# Shikimate Kinase and a 68-Residue Minibinder: Chemistry at an Acidic, Greasy Site

How does a small protein hold a surface that is both charged and oily? The target is shikimate kinase from an unclassified Bacteroidota, an enzyme on the route to aromatic amino acids. Its site carries many acids, among them Asp34, Glu38, Glu50, Glu54 and Glu129. Between them lie greasy residues such as Ile45, Phe49, Phe133 and Ile134, and two arginines, Arg58 and Arg141, add positive charge. A binder must answer each in kind.

Both the structures and the verdicts here are computed predictions; nothing has been measured.

Target: MNDNIFLIGYMGSGKTTLGLKIANQLNRKFIDLDQEIENREGKSITEIFETIGEEGFRKIERKYLLKVLEEKESIIALGGGTPCFFDNMELINKNNCTVYLKVSAFIIQQRLEKEVENRPILNNMTAPEMMEFIQQQIGEREKYYLKSNIINDGNSLNELIKIIQIN

Starting binder: MTFILKIFFEDKNGKIVEEEHELDAKDPKEAIRKQFKVFLKAGKKAKSNSMLDMFFYYLRDFLRRLRQ

A model of the two together, with the target as the first chain:
């Protein structure tokens, strides 16, 4: 029986929003790994990248991943890149439930555009370049995300929770 | 608005690249589009595929500053 549920997917897949809803419904603690890193380091992830680069950030990310793996009965949202480095996916899958929140690049772009304007941006973006970049990144990373125990593609919150509780 | 975007990445030859971009934009939407183009260009040069991650972290920080 898995103690924790890890939410996996690209940024814009809804990990934080859905994670909070799952945690509330299951009466479990919610942890956002990116937020945990920033809280514990006392600086933004941007500042970390600027001072020690990606390799340095991924080592710090793994440090805090190892700490959250000691949690019990928690819902944990990972950063989009977290599953793709070191043996992180293998480590998480050892004793925990993993859920890949699969959404299309189009939906990810729409969510990011909404976040940019704090309301929907319906008509006018440089959408082809952004879409292409998102599609490429998802394509290169999905092999890691597909190692998840559960792949959620269009299920409702209630359907997903039932699936999680069976596994 | 005018702001400085600093980026740090390893290129495909293993060289550490540090770039400083002074960006001038009439509104937040244009600022974000200009930031995206910087990261897209860097992504073509970078060894890893993490420049989209970097863009989203910078975007989040940029939006936080606007709300202050």
């Amino acid at each position: 029986m898995n103690d924790n549920i890890f939410l996996i997917g690209y940024m814009g897949s809804g990990k934080t929003t859905l994670g909070l809803k799952i945690a509330n419904q299951l009466n479990r603690k919610f942890i956002d790994l990116d937020q945990e890193i920033e809280n514990r380091e006392g600086k933004s992830i941007t500042e970390i990248f600027e001072t020690i680069g990606e390799e340095g950030f991924r080592k710090i990310e793994r440090k805090y991943l190892l700490k959250v793996l000691e949690e019990k009965e928690s819902i944990i949202a990972l950063g989009g890149g977290t599953p793709c480095f070191f043996d992180n996916m293998e480590l998480i899958n050892k004793n925990n439930c993993t859920v890949y929140l699969k959404v299309s690049a189009f939906i990810i772009q729409q969510r990011l555009e909404k976040e940019v304007e704090n309301r929907p941006i319906l008509n006018n973006m440089t959408a082809p370049e952004m879409m292409e970049f998102i599609q490429q990144q998802i394509g290169e990373r999905e092999k890691y995300y597909l190692k998840s125990n559960i792949i959620n593609d269009g299920n409702s919150l209630n359907e997903l929770i039932k699936i999680i509780q069976i596994n | 608005m005018t702001f400085i975007l600093k980026i740090f990445f390893e290129d495909k030859n293993g060289k550490i690249v540090e770039e400083e971009h002074e960006l001038d934009a009439k509104d937040p939407k244009e600022a974000i589009r200009k930031q995206f183009k910087v990261f897209l260009k860097a992504g073509k040069k970078a060894k890893s595929n993490s420049m989209l991650d970097m863009f989203f972290y910078y975007l989040r920080d940029f939006l936080r500053r606007l709300r202050q």

The starting binder is the first incumbent. Each candidate changes the incumbent of its moment and replaces it only if predicted to do better; otherwise its swaps are dropped.

## Y57K/Y58F/D61E

Q: Three neighbors on the binder's helix 2 change: Tyr57 to lysine, Tyr58 to phenylalanine, Asp61 to glutamate. What happens?

A: The candidate is predicted to weaken binding greatly. In the incumbent, Tyr57 packs on the target's Met11, Asp34, Ile45 and Phe49 and hydrogen-bonds Asp34. Tyr58 hydrogen-bonds Glu50, and Asp61 does the same with Ser44 and Thr46. The new model is too uncertain to show what replaces these contacts. Losing the ring at 57 may hurt, but the three swaps can't be separated.

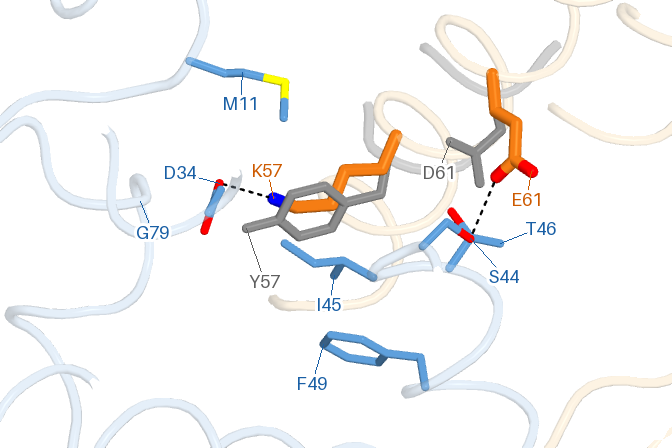
Y57K and D61E near the target's Asp34, Ile45, Thr46 and Phe49; old side chains are gray, new ones orange and target residues blue. Only one of the repeated predictions is pictured each time, with dashes for its possible hydrogen bonds; the text goes by what most predictions agree on, which may be fewer bonds.

## R64L

Q: Near the end of helix 2, the binder's Arg64 becomes leucine. Does a greasy side chain serve as well as a charged one?

A: No, this swap is predicted to weaken binding. Arg64 forms a salt bridge with the target's Glu38, while Leu64 finds no lasting partner. Elsewhere, the binder's Lys37 loses its salt bridge with Glu129. The likely reason is charge: leucine can't pair with an acid.

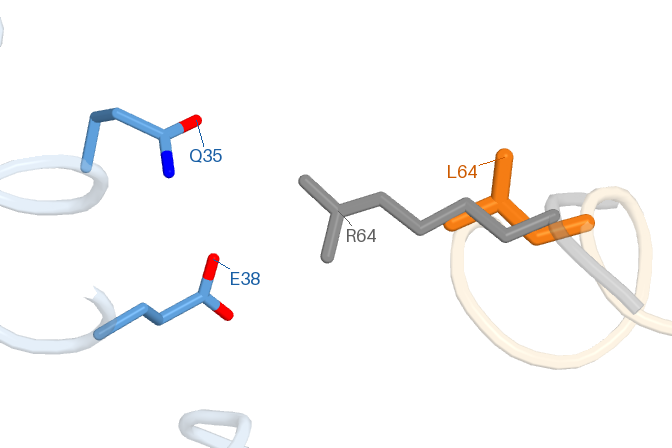
R64L beside the target's Gln35 and Glu38.

## L52F/D53E/Y57R

Q: Helix 2 takes a larger greasy residue at 52, a longer acid at 53 and an arginine at 57. Is that a good trade?

A: The complex is predicted to be destabilized. Arg57 gains a salt bridge with the target's Asp34 and still packs on Ile45, but loses Met11 and Phe49. Phe52 gives up Tyr10 and Gln137 for Met130. Glu53 keeps its bridges to Arg58 and Arg141. Perhaps charge at 57 doesn't repay the lost aromatic packing, though the swaps came together.

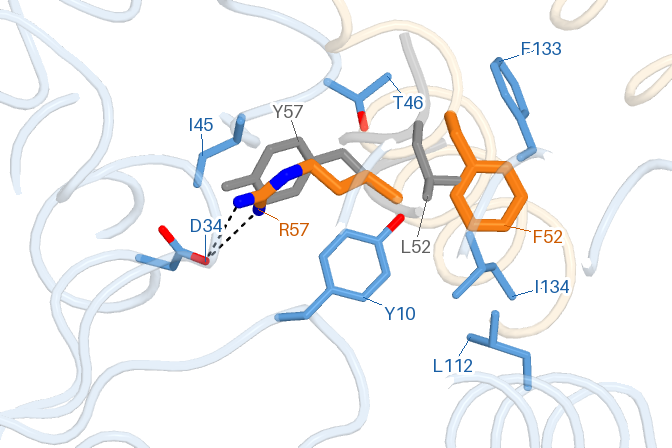
Y57R and L52F among the target's Tyr10, Asp34, Ile45, Phe133 and Ile134.

## S48E/L63I/R64N

Q: Now a loop serine becomes glutamate, while helix 2 receives isoleucine at 63 and asparagine at 64. Which way does the prediction move?

A: Down: the candidate is predicted to weaken binding. Ser48 hydrogen-bonds the target's Glu54, but Glu48 holds nothing steadily. Ile63 still packs on Val116, as Leu63 does. Asn64 loses the salt bridge with Glu38. One plausible cost is repulsion between Glu48 and Glu54, both acids.

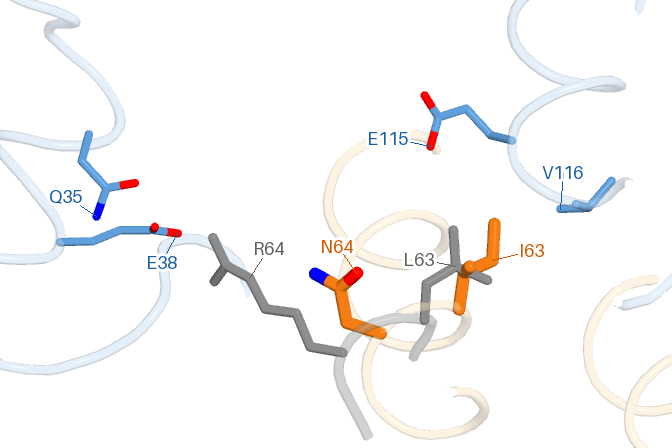
L63I and R64N near the target's Glu38, Glu115 and Val116.

## R60S

Q: What if only Arg60, on the binder's helix 2, shrinks to serine?

A: Binding is predicted to weaken. Arg60 makes a salt bridge with the target's Glu38, and Ser60 makes no steady contact at all. The bridge from the binder's Lys37 to Glu129 also disappears. Serine is short and neutral, so it probably can't replace the charge pairing.

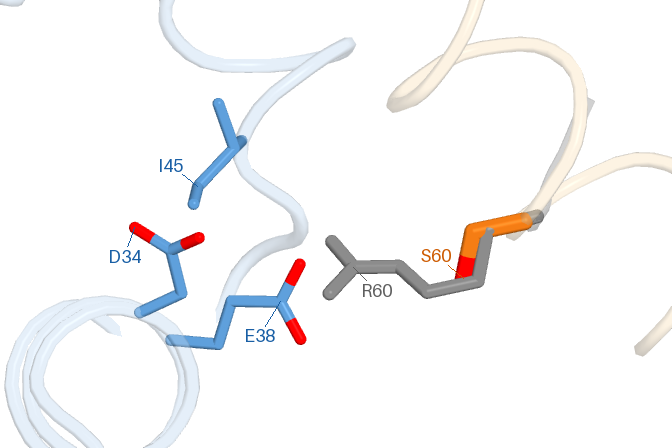
R60S with the target's Asp34, Glu38 and Ile45.

## L40Y/D53E/M54V

Q: Consider tyrosine at 40 on helix 1, with glutamate at 53 and valine at 54 on helix 2. Does the interface absorb all three?

A: It is predicted to be strongly destabilized. The incumbent's Leu40 packs on the target's Glu129 and Phe133, Asp53 bridges Arg58 and Arg141, and Met54 packs on Phe49. No trustworthy arrangement emerges for the new side chains, so the contacts can't say which swap does the damage.

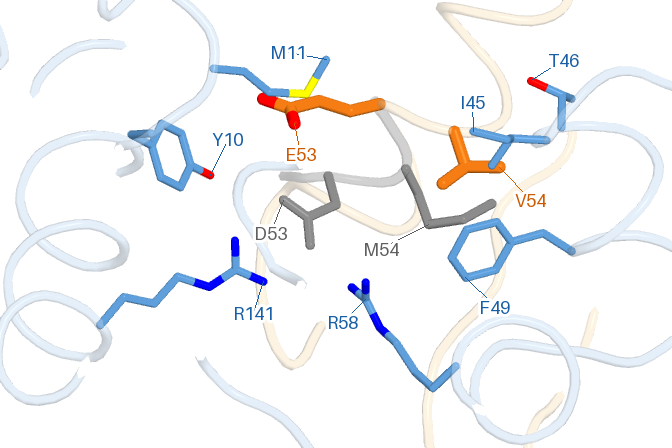
D53E and M54V laid onto the earlier design's pose, near the target's Met11, Phe49, Arg58 and Arg141.

## R60L

Q: Position 60 again, alone, but this time with leucine. Can grease do what serine could not?

A: Not here: the swap is predicted to weaken binding. Arg60's salt bridge with the target's Glu38 goes, and Leu60 only grazes Met11. The binder's Phe56 gains packing on Ile134, but Ser50 loses a hydrogen bond to Arg58. As with serine, the missing positive charge is the likeliest cause.

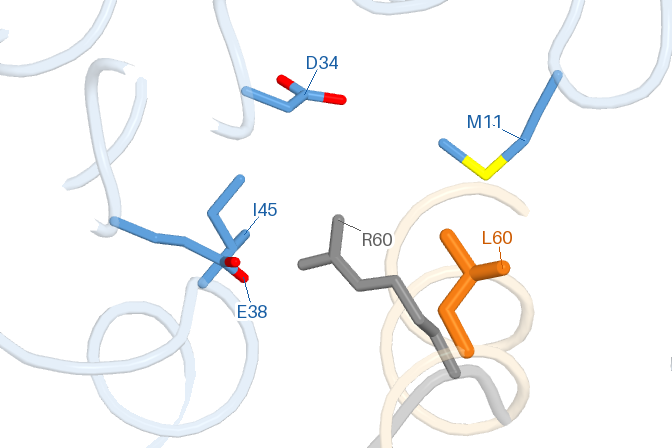
R60L with the target's Met11, Asp34, Glu38 and Ile45.

## S48F/Y57F/D61S

Q: Phenylalanine goes in at 48 and 57, and serine at 61. At 57 the ring stays and only the hydroxyl leaves; is that enough?

A: The candidate is predicted to weaken binding sharply. At stake are Ser48's hydrogen bond to the target's Glu54, Tyr57's to Asp34, and Asp61's to Ser44 and Thr46. The model gives no dependable new contacts. Lost polarity at 57 may contribute, but the blame is shared among three swaps.

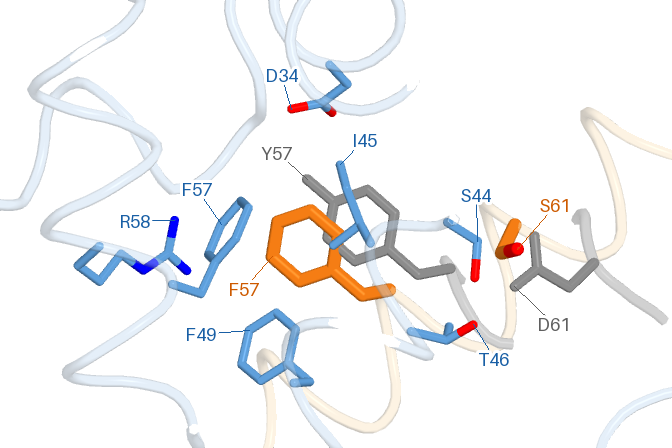
Y57F and D61S near the target's Asp34, Ser44, Thr46 and Phe49.

## F8H/M54S/R64K

Q: Strand 1 trades Phe8 for histidine, while helix 2 takes serine at 54 and lysine at 64. Where does this leave the complex?

A: Predicted binding is essentially unchanged, so the incumbent stays. Phe8 packs only on the target's Gly53, whereas His8 also reaches Glu50, Thr51 and Ile52. Ser54 still packs on Phe49, but Lys64 loses the bridge with Glu38. Gains and losses may simply offset one another.

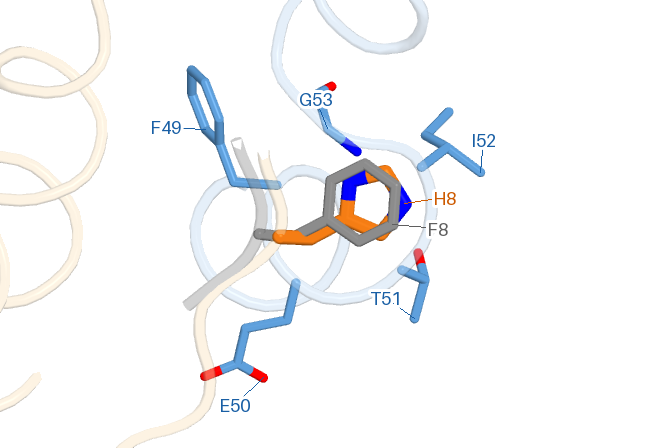
F8H against the target's Glu50, Thr51, Ile52 and Gly53.

## F8N

Q: Strand 1 once more, by itself: Phe8 becomes asparagine, small and polar. Better or worse?

A: Better: this swap is predicted to strengthen binding, and F8N joins the incumbent. Yet Asn8 packs on the target's Gly53 just as Phe8 did, so the contacts don't explain the gain.

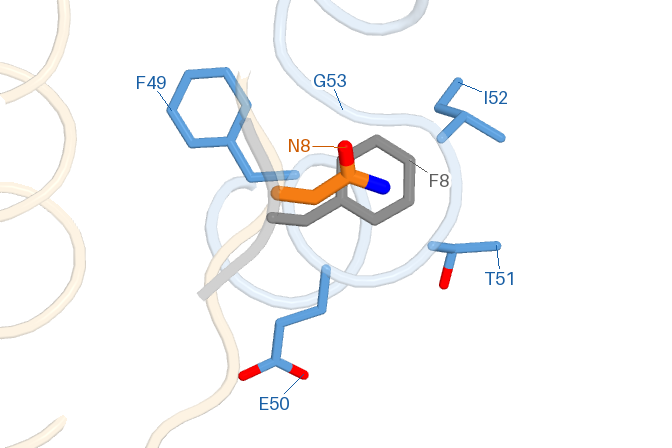
F8N against the target's Phe49, Glu50, Ile52 and Gly53.

## N8R/L52F/Y58F

Q: Starting from Asn8, the binder now tries arginine there, with phenylalanine at 52 and 58. Do larger side chains help?

A: They are predicted to destabilize the complex. Arg8 packs on the target's Glu50 and Ile52 but leaves Gly53. Phe52 keeps Phe133 and Gln137 and loses Tyr10 and Ile134. Phe58 still packs on Thr46 and Glu50, without the hydrogen bond to Glu50. That last loss makes sense, since phenylalanine has no hydroxyl, but its share of the outcome is unknown.

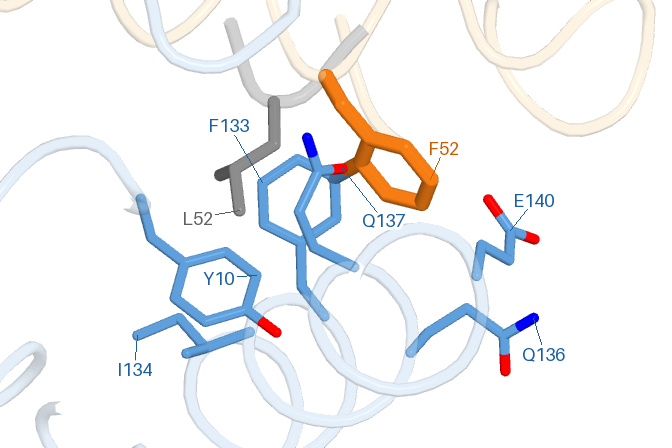
L52F near the target's Tyr10, Phe133, Ile134 and Gln137.

## K37M/S50A/R64V

Q: Three polar or charged residues turn greasy: Lys37 on helix 1, Ser50 and Arg64 on helix 2. Does the site accept this?

A: The candidate is predicted to weaken binding. Ser50 hydrogen-bonds the target's Glu54 and Arg58; Ala50 only packs on Glu54. Val64 loses the bridge with Glu38. Met37 lightly touches Thr126 and Glu129, little different from Lys37. The lost polar partnerships are a reasonable suspect as a group.

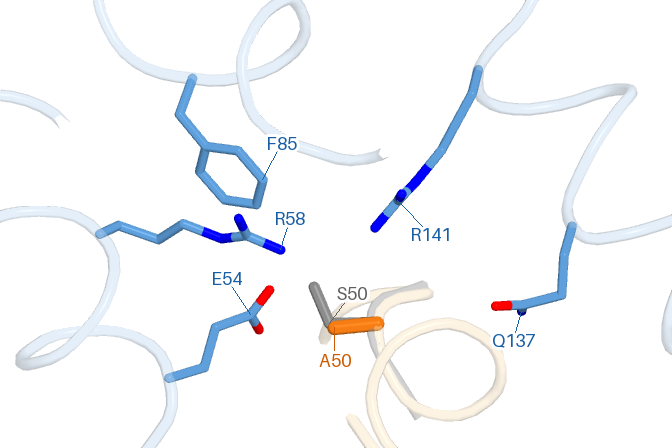
S50A near the target's Glu54, Arg58, Gln137 and Arg141.

## K37R

Q: Lysine to arginine at 37 on helix 1 keeps the positive charge. Is so mild a swap harmless?

A: Apparently not: it is predicted to weaken binding greatly. In the incumbent, Lys37 only brushes the target's Thr126, and the new model places Arg37 nowhere reliably. The contacts give no explanation for so large a drop.

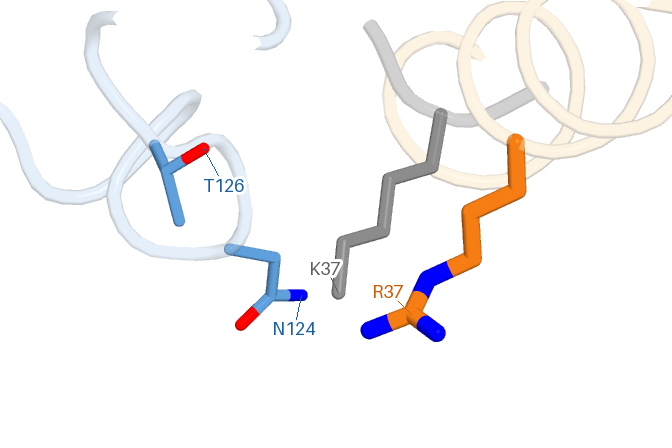
K37R near the target's Asn124 and Thr126.

## R33Y/L52M/R60S

Q: Helix 1 gains a tyrosine at 33, while helix 2 gets methionine at 52 and serine at 60. How does the combination fare?

A: Badly: the complex is predicted to be strongly destabilized. Arg33 packs on the target's Thr126, Leu52 on Tyr10, Phe133, Ile134 and Gln137, and Arg60 bridges Glu38. The replacements have no reliable placement. Losing Arg60's charge probably costs something, as it seemed to when serine came alone, but the rest can't be divided.

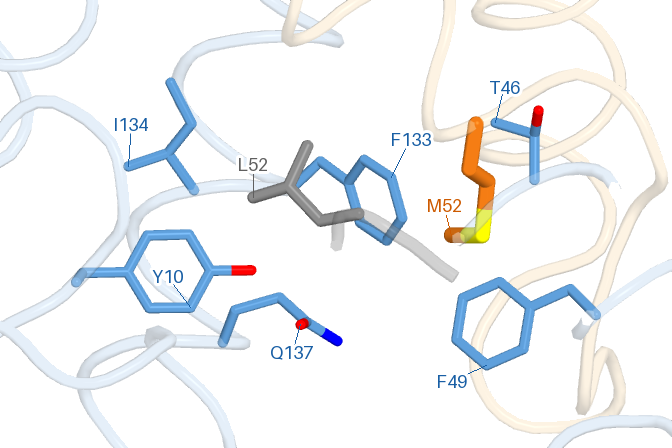
L52M laid onto the earlier design's pose, near the target's Tyr10, Phe133, Ile134 and Gln137.

## F39Y/Y57D/R67Y

Q: Tyrosine enters at 39 and 67, and aspartate takes Tyr57's place. What does an acid do there?

A: The candidate is predicted to weaken binding severely. Phe39 only grazes the target's Phe133, and Arg67 has no steady contact, so Tyr57 has the most to lose: Met11, Asp34, Ile45 and Phe49. No trustworthy new contacts appear. Asp57 would probably be repelled by Asp34, although the swaps were not tested apart.

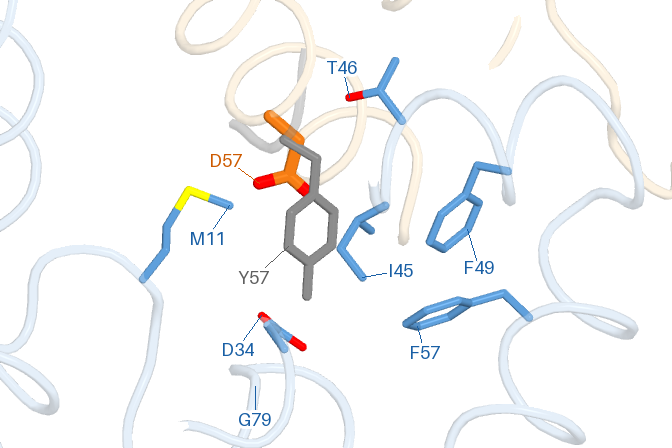
Y57D near the target's Met11, Asp34, Ile45 and Phe49.

## L40F/L52D/Y58H

Q: Phenylalanine at 40, aspartate at 52, histidine at 58: does this mix suit the site?

A: Binding is predicted to weaken. Phe40 leaves the target's Glu129 and lightly touches Phe133. Asp52 keeps Phe133 and Gln137 but loses Tyr10 and Ile134. His58 retains the hydrogen bond to Glu50. A charged aspartate probably suits the greasy patch poorly, though it is one swap of three.

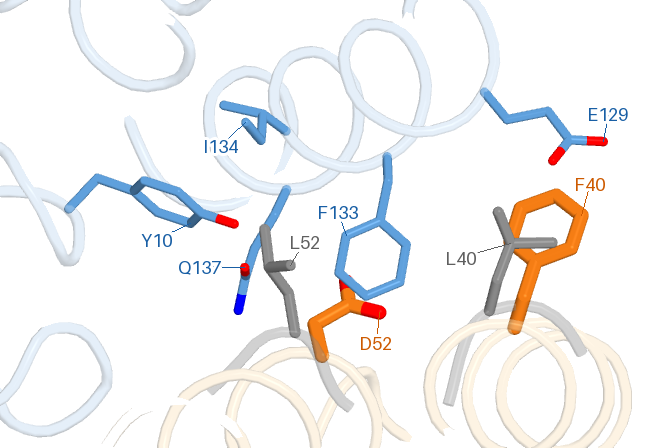
L52D and L40F near the target's Tyr10, Glu129, Phe133 and Ile134.

## E20K/N49D/D53E

Q: Strand 2 takes a lysine at 20, the loop an aspartate at 49 and helix 2 a glutamate at 53. What do they add?

A: Together they are predicted to strengthen binding, and all three join the incumbent. Asp49 replaces Asn49's hydrogen bonds to the target's Glu140 and Arg141 with a salt bridge to Arg141. Glu53 keeps its bridges to Arg58 and Arg141, packs on Met11 and hydrogen-bonds the backbone of Gly81. Residue 20 touches nothing steadily before or after. Acids facing arginines may help, but no swap is isolated.

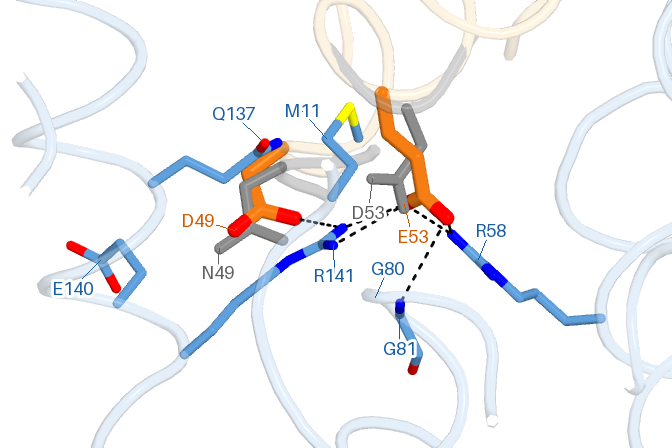
D53E and N49D near the target's Arg58, Gly81, Gln137 and Arg141.

## F3V/E18K/K37R

Q: Arginine returns at 37, now with valine at 3 and lysine at 18 on the strands. Does the company matter?

A: This candidate is predicted to stabilize the complex, and its three swaps are carried forward. Positions 3 and 18 have no steady target contact in either version. Arg37 even gives up Lys37's salt bridge with Glu129, and the binder's Tyr58 loses its hydrogen bond to Glu50, while Leu52 regains Tyr10. These contacts don't explain the gain.

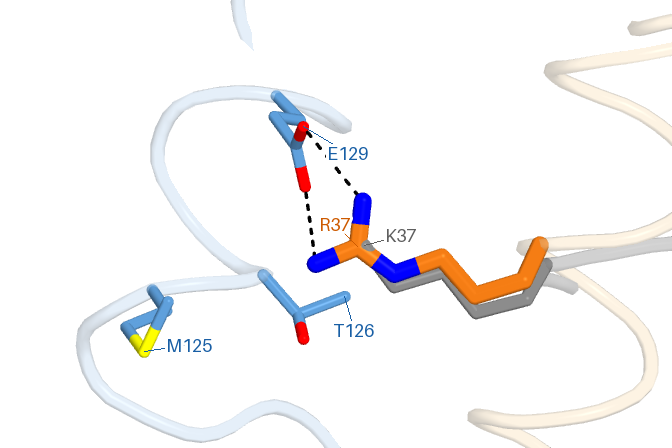
K37R near the target's Met125, Thr126 and Glu129.

## N8K/K29W/D61T

Q: Lysine goes in at 8, tryptophan at 29 and threonine at 61. Can a big ring on helix 1 pay for changes elsewhere?

A: Evidently not: the candidate is predicted to weaken binding greatly. Trp29 keeps the target's Ile121 and adds Arg119. But Lys8 loses Asn8's hydrogen bond to the backbone of Glu50, and Thr61 loses Asp61's to Ser44 and Thr46. Those lost polar contacts may outweigh the added packing.

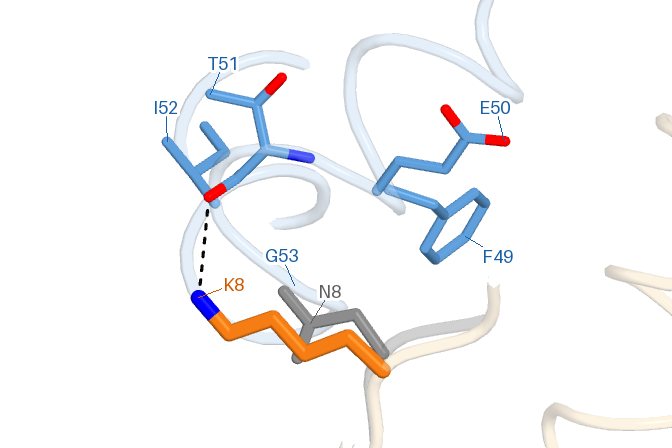
N8K against the target's Phe49, Glu50, Ile52 and Gly53.

## The overall best design

The best design is the incumbent carrying F3V/F8N/E18K/E20K/K37R/N49D/D53E. Its predicted binding is far stronger than the starting binder's.

Final binder: MTVILKINFEDKNGKIVKEKHELDAKDPKEAIRKQFRVFLKAGKKAKSDSMLEMFFYYLRDFLRRLRQ

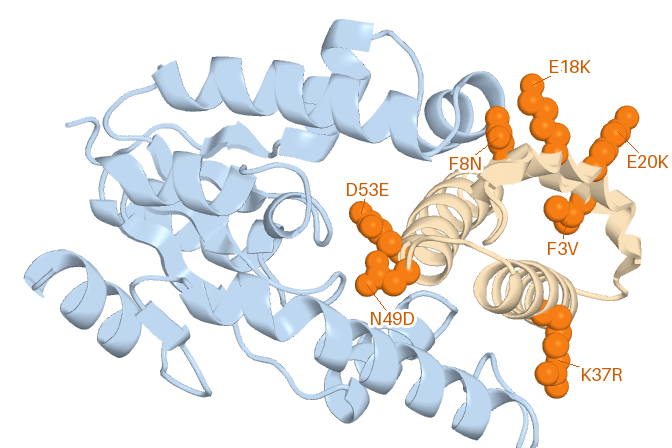
The whole final complex, with the target pale blue, the binder pale orange and the side chains that differ from the start as orange spheres.

## What this target wants from a binder

The predictions favor a helix 2 that does most of the work. At 57, they favor tyrosine, a ring with a hydroxyl, facing the target's Met11, Asp34, Ile45 and Phe49. Lysine, arginine, phenylalanine and aspartate all sit in losing candidates, though never alone. At 52, leucine suits the patch around Tyr10, Phe133 and Ile134; phenylalanine, methionine and aspartate fare worse, again in company.

Acids belong opposite the target's arginines: Asp49 near Arg141, and Glu53 near Arg58 and Arg141. Their support is shared, and Glu53 also appears in losing candidates. Asp61 is best left alone, since glutamate, serine and threonine all come with large losses.

Arg60 and Arg64 deserve caution. Neutral swaps tested alone weaken predicted binding at both, yet the final model no longer shows their bridges to Glu38. On strand 1, small, polar Asn8 is the clearest single gain, and arginine or lysine there appears only in losing groups. Position 37 stays unsettled, because arginine fails alone but succeeds later in company.

What should be avoided? Chiefly, trading helix 2's polar partnerships for grease, and placing new acids beside the target's own, as at 48.